# Exploring replacements in a minibinder against RNA 2',3'-cyclic phosphodiesterase

The target is RNA 2',3'-cyclic phosphodiesterase from Marinobacter.

Target sequence: MKSDKLRLFTGIELPETIRQAIPDCQCHLPGARWQTFGQLHLTVNFIGAVSPALAEEIAARVRDTQFAPFSVVLTGAGHFRTRAVWLGVEPEAPLIDLHNQDKAALTALGVTLDNRHYRPHVTLARMASGAQREDIARYVKAFRDFHCAPFDVRQLALFSSTPGVGGSRYEIIARSGEAR

Starting binder: GKLEELAEEAIYIAMDEMGDVENNEFLFEEVYEAMLELARDEDFSEAEIRKQAEKAVQDYAEEEKEYYEDDDD

Modelled complex:
């Protein structure tokens, strides 16, 4: 059995130097399954499963995206329940602005989007079913001030996701022009 | 079993891409679609996958309720 749809999200391509720095905080957490180099990503809008025809419309719209470039830092550990730990993004405001611009464009194409609050983050680990709240709290406290070098956000990318046991495989299928 | 393992993976995939999800109908659709891909080489019917996705999303919703309600003053 196979879905005919593509699973998509828009996001920020992390520079290789940043991807190489993130492992410095991928430690000291029992039960963590750490995201790999290729799995690290910064989502702007989750789109979900769409037809190939709609995927092409979305790709075209992403290629036309224009925004002023901005600089961010990946910093500050957080968590979702006992299921995941993540690294935050500062400042959030320019990313939230890009998220809202992108959301408007996607909504105009008929994409149904989650309307909850956008919290920019990079997932660091999925937690095993026996993960302890105390271990996660200790981790988040220990890495509250962890940070990478600043980097420029100059493109919006459209990613496809292929679900797999052990995590998704991501490919970039479209990029906007580089902001200057 | 296997189907339950695939549903758990699908929940994590949704969380990886969406973060903490509050809209169960939206979560269900994405979990179901992810499970269809994860089970592509397995011998499960769409009905079995749908039923398991519904259960997984319900369990996720109960987990959310329990997690936040345990923060009593």
């Amino acid at each position: 059995m196979k879905s005919d749809k593509l699973r998509l999200f828009t996001g920020i391509e992390l520079p290789e130097t940043i991807r190489q720095a993130i492992p410095d905080c991928q430690c000291h957490l029992p039960g963590a399954r750490w995201q790999t180099f290729g799995q690290l990503h910064l989502t702007v809008n989750f789109i979900g499963a769409v037809s190939p025809a709609l995927a092409e419309e979305i790709a075209a719209r992403v290629r036309d995206t224009q925004f002023a470039p901005f600089s961010v830092v990946l910093t500050g550990a957080g968590h979702f329940r006992t299921r995941a730990v993540w690294l935050g993004v500062e400042p959030e405001a320019p990313l939230i602005d890009l998220h809202n611009q992108d959301k408007a464009a996607l909504t105009a194409l008929g994409v149904t989007l989650d309307n909850r609050h956008y919290r920019p983050h990079v997932t660091l680990a999925r937690m095993a079913s026996g993960a302890q709240r105390e271990d996660i709290a200790r981790y988040v406290k220990a890495f509250r001030d962890f940070h990478c070098a600043p980097f420029d956000v100059r493109q919006l990318a459209l990613f496809s996701s292929t679900p797999g046991v052990g995590g998704s495989r991501y490919e970039i299928i479209a990029r906007s022009g580089e902001a200057r | 079993g296997k189907l339950e393992e695939l549903a758990e993976e699908a929940i994590y995939i949704a969380m990886d891409e969406m973060g903490d999800v509050e809209n169960n109908e939206f979560l269900f659709e994405e979990v179901y679609e992810a499970m269809l891909e994860l089970a592509r080489d397995e011998d499960f019917s769409e009905a079995e996958i749908r039923k398991q996705a519904e259960k997984a999303v319900q369990d996720y919703a109960e987990e959310e309720k329990e997690y936040y309600e345990d923060d009593d003053d």

All structures here are computer models, and every effect on binding is predicted from them rather than measured.

## Round 1: E22->K/A39->E/R40->N

E22->K/A39->E/R40->N is predicted to be very harmful. In the starting binder, E22 grazes target R116, A39 grazes target M1, and R40 rests against the like-charged target K2. The variant cannot be placed reliably. Lysine near target R116 may be repelled, but the three effects cannot be separated.

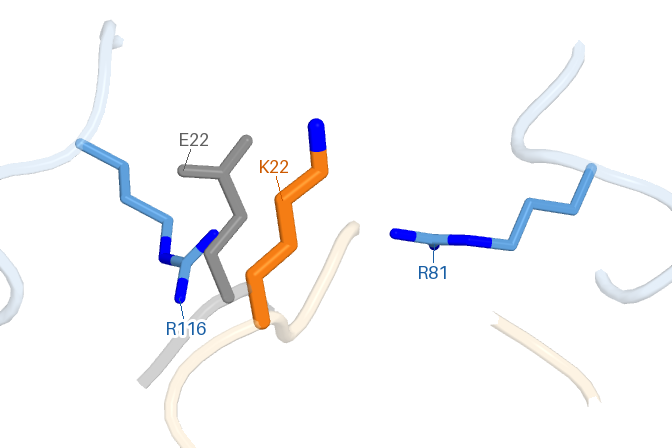
E22->K near target R81 and R116, with the old side chain gray, the new one orange and target residues blue. Each close-up shows one of several predicted models, with close polar atoms joined by dashes; some don't hold up in repeat predictions, and the text doesn't count them.

## Round 2: M18->D/F26->H/A39->W

With M18->D/F26->H/A39->W, the modelled interface deteriorates sharply. Binder M18 and F26 both lie against target F46, so making them more polar plausibly spoils a hydrophobic patch. Tryptophan also adds bulk near target M1. No dependable complex emerges to show which matters most.

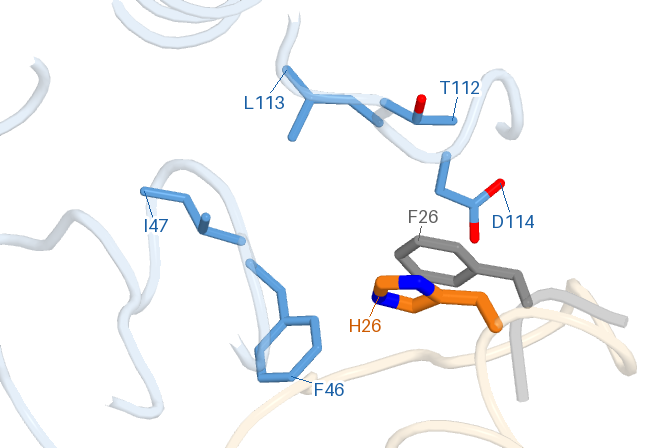
F26->H beside target F46, T112, L113 and D114.

## Round 3: D20->S

D20->S is predicted to be harmful. This binder loop aspartate sits against target F80 and forms a salt bridge with target R81. Serine is shorter and uncharged, so it probably suits that spot less well, although its own contacts are uncertain.

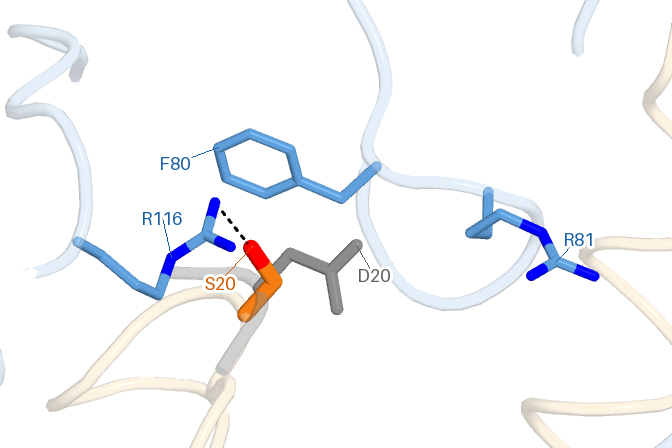
D20->S with target F80, R81 and R116.

## Round 4: E30->R

The modelled interface deteriorates with E30->R. On binder helix 2, glutamate pairs with target R7, hydrogen-bonds to the backbone of target A49, and touches target F46 and G48. Arginine keeps only the F46 contact, suggesting that this site prefers an acid to complement target R7.

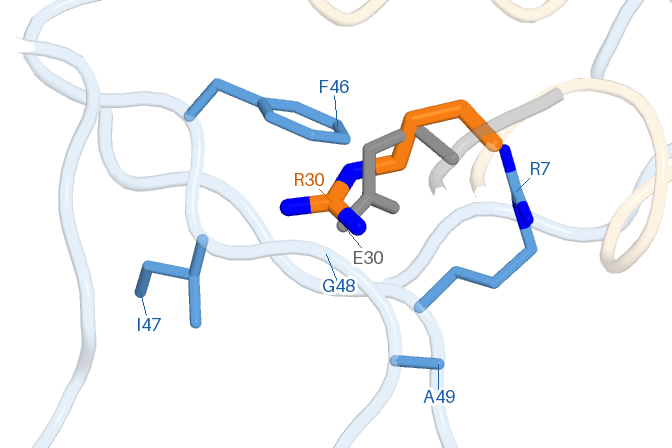
E30->R among target R7, F46, G48 and A49.

## Round 5: D16->E/F26->A/R40->H

The prediction for D16->E/F26->A/R40->H is that it is harmful. Binder D16 has a salt bridge with target R126 and a backbone hydrogen bond to target H41. Glutamate, one carbon longer, bonds to target Q35 and Y170 instead. Alanine gives up the ring's contacts with target F46 and D114, while histidine adds contact with target M1. The losses apparently outweigh the gains.

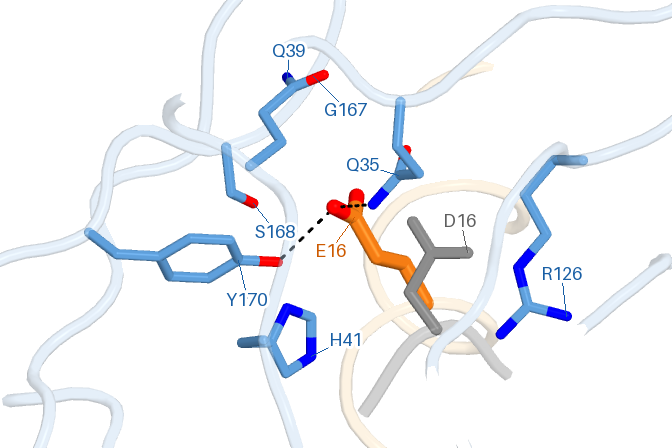
D16->E with target Q35, H41, R126 and Y170.

## Round 6: M15->E

M15->E is predicted to be helpful. Methionine on binder helix 1 leans against target R83. Glutamate preserves that contact and adds a salt bridge, the likely source of the benefit.

Elsewhere, binder N24 engages target D114 and R116, and binder F26 trades target F46 for T112. Binder E8 and D20 lose their salt bridges. This variant becomes the parent sequence.

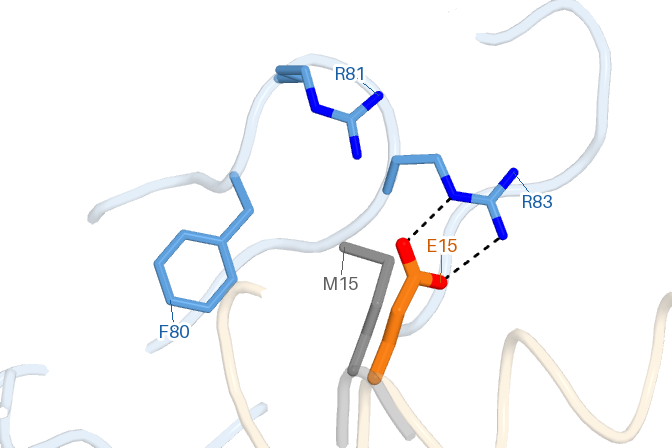
M15->E beside target F80, R81 and R83.

## Round 7: A14->D/E17->W/Y67->E

After A14->D/E17->W/Y67->E, the modelled interface deteriorates severely. Binder E17 pairs with target R7 and hydrogen-bonds to target S161 and S168, a network that tryptophan is unlikely to reproduce. Binder Y67 lies against target R81 and R133, while binder A14 only brushes target R7. The variant has no reliable placement, so losing E17 is just a plausible cause.

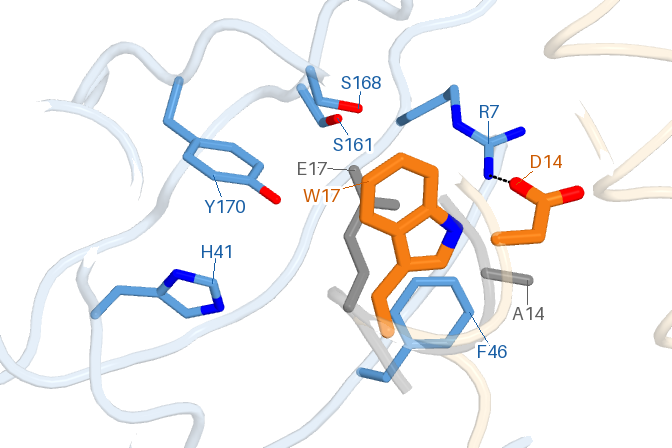
E17->W and A14->D near target R7, F46, S161 and Y170.

## Round 8: E33->W

E33->W is predicted to be harmful. On binder helix 2, tryptophan spreads over target S3, K5 and A49 but forfeits glutamate's salt bridge with K5. Binder D16 also loses its bridge to target R126. Broader contact seems not to compensate, even with new bridges to target R81 elsewhere.

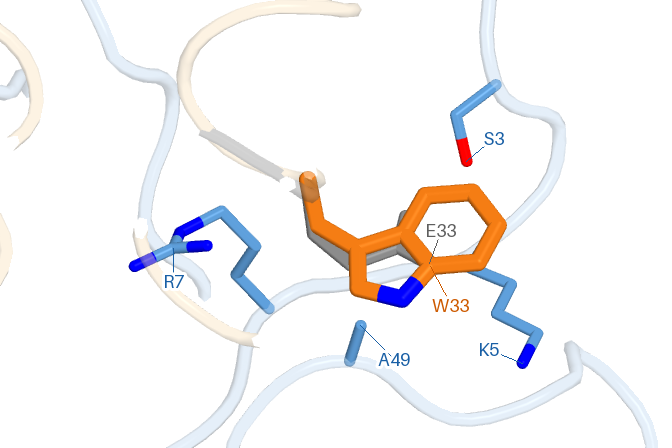
E33->W with target S3, K5, R7 and A49.

## Round 9: Y12->F/E30->D/E63->Y

The modelled interface deteriorates under Y12->F/E30->D/E63->Y. Without its hydroxyl, binder residue 12 loses a hydrogen bond to the backbone of target M127. The shorter D30 still pairs with target R7 but no longer bonds to target A49. Binder Y63 gains a hydrogen bond to target T82 and closer contact with target R83. No single replacement can be blamed.

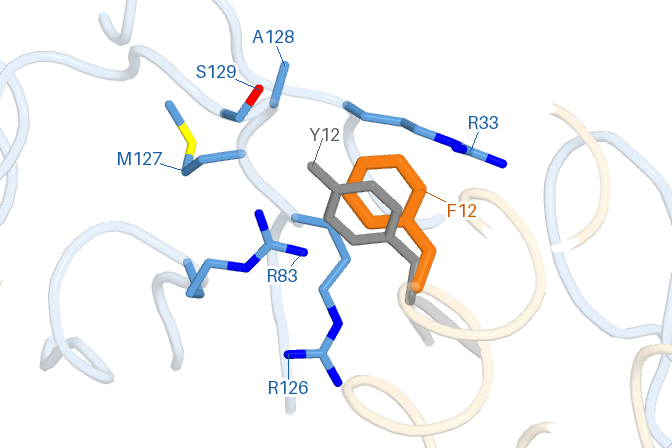
Y12->F near target R33, R83, R126 and M127.

## Round 10: E15->T/N23->Q/D71->T

E15->T/N23->Q/D71->T is predicted to be strongly harmful. The threonines remove salt bridges from binder E15 to target R83 and from binder D71 to target R133. Binder residue 23 stays peripheral either way. Losing acidic partners for those arginines is a reasonable explanation.

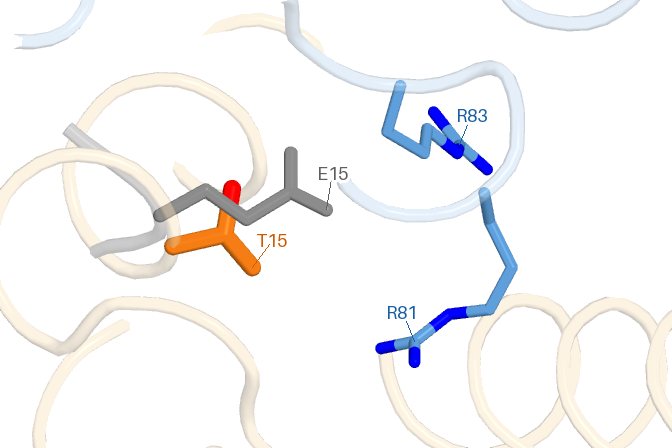
E15->T beside target R81 and R83.

## Round 11: L38->W

With L38->W, the modelled interface deteriorates greatly. This leucine on binder helix 2 nestles against target P163 and G164. Tryptophan may be too large to fit against that loop, though the variant yields no trustworthy complex to confirm it.

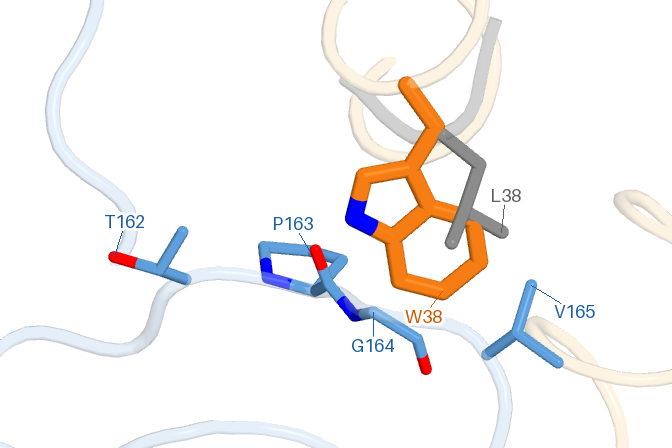
L38->W laid onto the earlier design's pose, near target P163, G164 and V165.

## Round 12: L38->H

L38->H is also predicted to be very harmful, again leaving the binder's placement uncertain. Histidine is much smaller than tryptophan, so bulk alone is an incomplete explanation. Together, the two results suggest that target P163 and G164 favor leucine's branched, nonpolar shape over these rings.

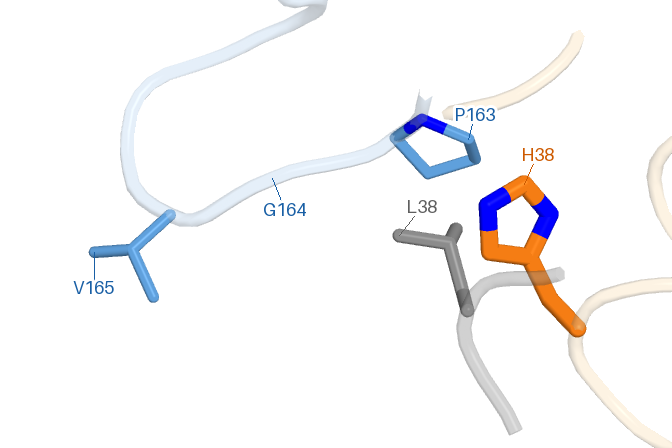
L38->H beside target P163, G164 and V165.

## Round 13: Y12->Q/E22->F/R40->E

The modelled interface improves with Y12->Q/E22->F/R40->E. Glutamine hydrogen-bonds to target R126, replacing tyrosine's bond to the backbone of target M127. Binder F22 lays its ring against target R81 and keeps the backbone bond to target R116. Binder E40 settles against target K2, removing a like-charge pairing without forming a salt bridge.

Binder E8 and D20 also recover their bridges to target R83 and R81, respectively. Any of these changes could contribute, and all three replacements join E15 in the parent sequence.

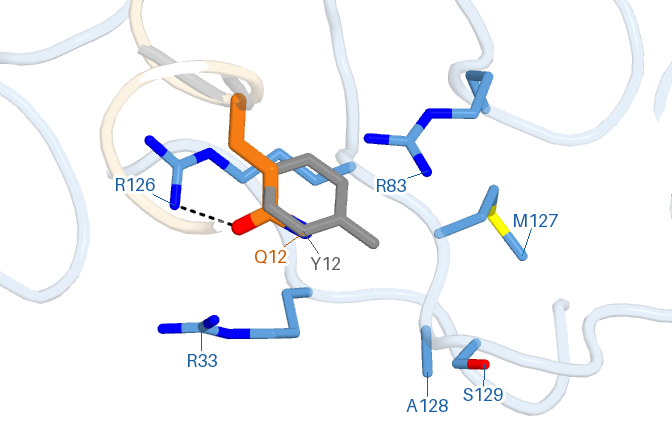
Y12->Q near target R33, R83, R126 and M127.

## Round 14: D20->E

D20->E is predicted to be highly harmful. Aspartate touches target F80 and pairs with target R81, whereas glutamate finds no lasting partner and the binder sits differently. Since serine also fares poorly here, this loop position seems to need both the charge and the length of aspartate.

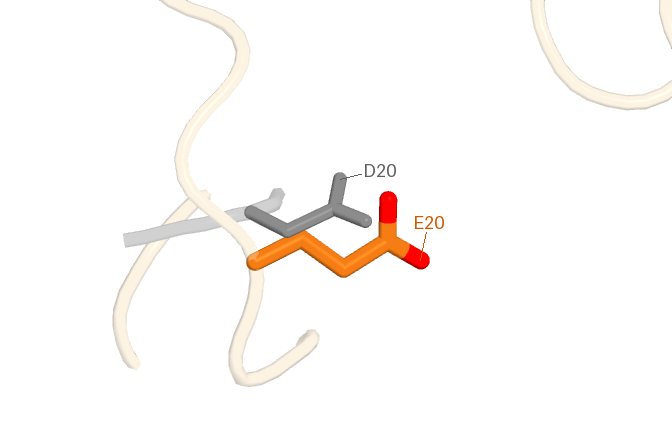
D20->E with the old binder laid onto the new pose, where no target residue is close enough to draw.

## Round 15: F26->I/E37->V/D70->E

Under F26->I/E37->V/D70->E, the modelled interface deteriorates. Isoleucine retains contact with target D114 but loses the ring's reach to target T112 and L113. Binder V37 still touches target P163, and binder E70 still pairs with target R133.

Elsewhere, target R126 loses its bonds with binder E9 and Q12 while gaining a bridge to binder E15, and binder D20 loses its salt bridge. The reduced packing or these shifts could be responsible.

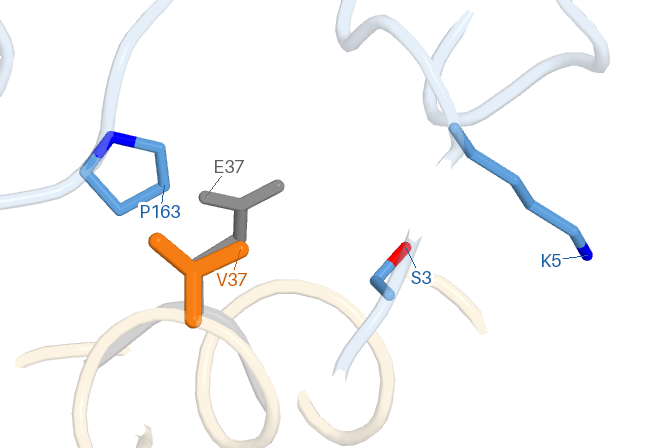
E37->V with target S3, K5 and P163.

## Round 16: I11->L/F26->I/E30->A

I11->L/F26->I/E30->A is predicted to be severely harmful, with no convincing arrangement on the target. Alanine cannot supply E30's salt bridge to target R7, and isoleucine removes the ring that covers target T112, L113 and D114. Binder I11 only skims target R83, but its replacement may matter too.

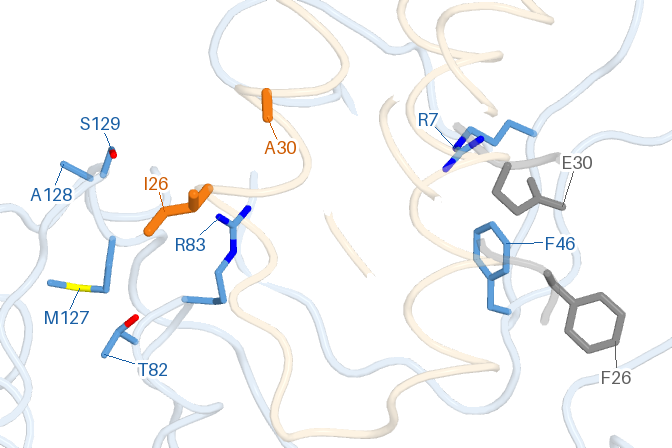
E30->A and F26->I laid onto the earlier design's pose, with target residues including R7 and F46.

## Round 17: I11->L

The modelled interface deteriorates sharply with I11->L alone, so this replacement could account for much of the previous result. The variant cannot be positioned reliably, and isoleucine's faint contact with target R83 does not explain why. Its branching may matter for packing within the binder.

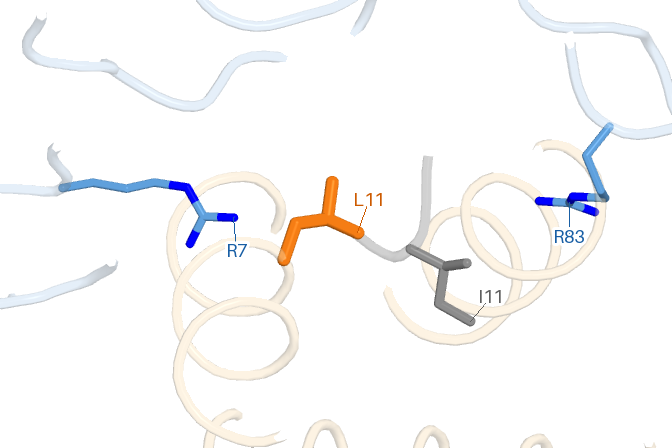
I11->L laid onto the earlier design's pose, with target R7 and R83.

## The final design

The best design carries Y12->Q/M15->E/E22->F/R40->E, from rounds 6 and 13. Its interface is modelled with confidence and is predicted to be far better than the starting one.

Final binder: GKLEELAEEAIQIAEDEMGDVFNNEFLFEEVYEAMLELAEDEDFSEAEIRKQAEKAVQDYAEEEKEYYEDDDD

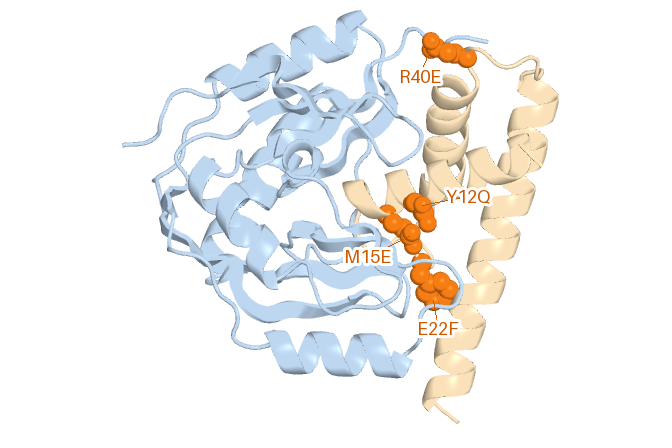
The final complex, with the target pale blue, the binder pale orange and side chains that differ from the start as orange spheres.

## What this target wants from a binder

The predictions favor acids placed against the target's basic residues. Binder E8 and E15 meet target R83, binder E9 and D16 meet target R126, and binder E17 and E30 meet target R7, with E17 also anchoring a hydrogen-bond network. Target R81 takes binder D20 and E64, target K5 takes binder E33, and target R133 takes binder D70 and D71. Single replacements support E15, D20, E30 and E33 most directly.

Between these charges, the models favor well-fitted nonpolar side chains: binder I13 and L38 at target P163, binder M18 at target F46, and binder F26 along target T112 to D114. The binder's polar Q12, aromatic F22 and acidic E40 are favored as a set.

The predictions argue against putting arginine at binder position 30, tryptophan at 33, or tryptophan or histidine at 38. They also caution against assuming that similar side chains are interchangeable, since both D20->E and I11->L carry a large predicted cost.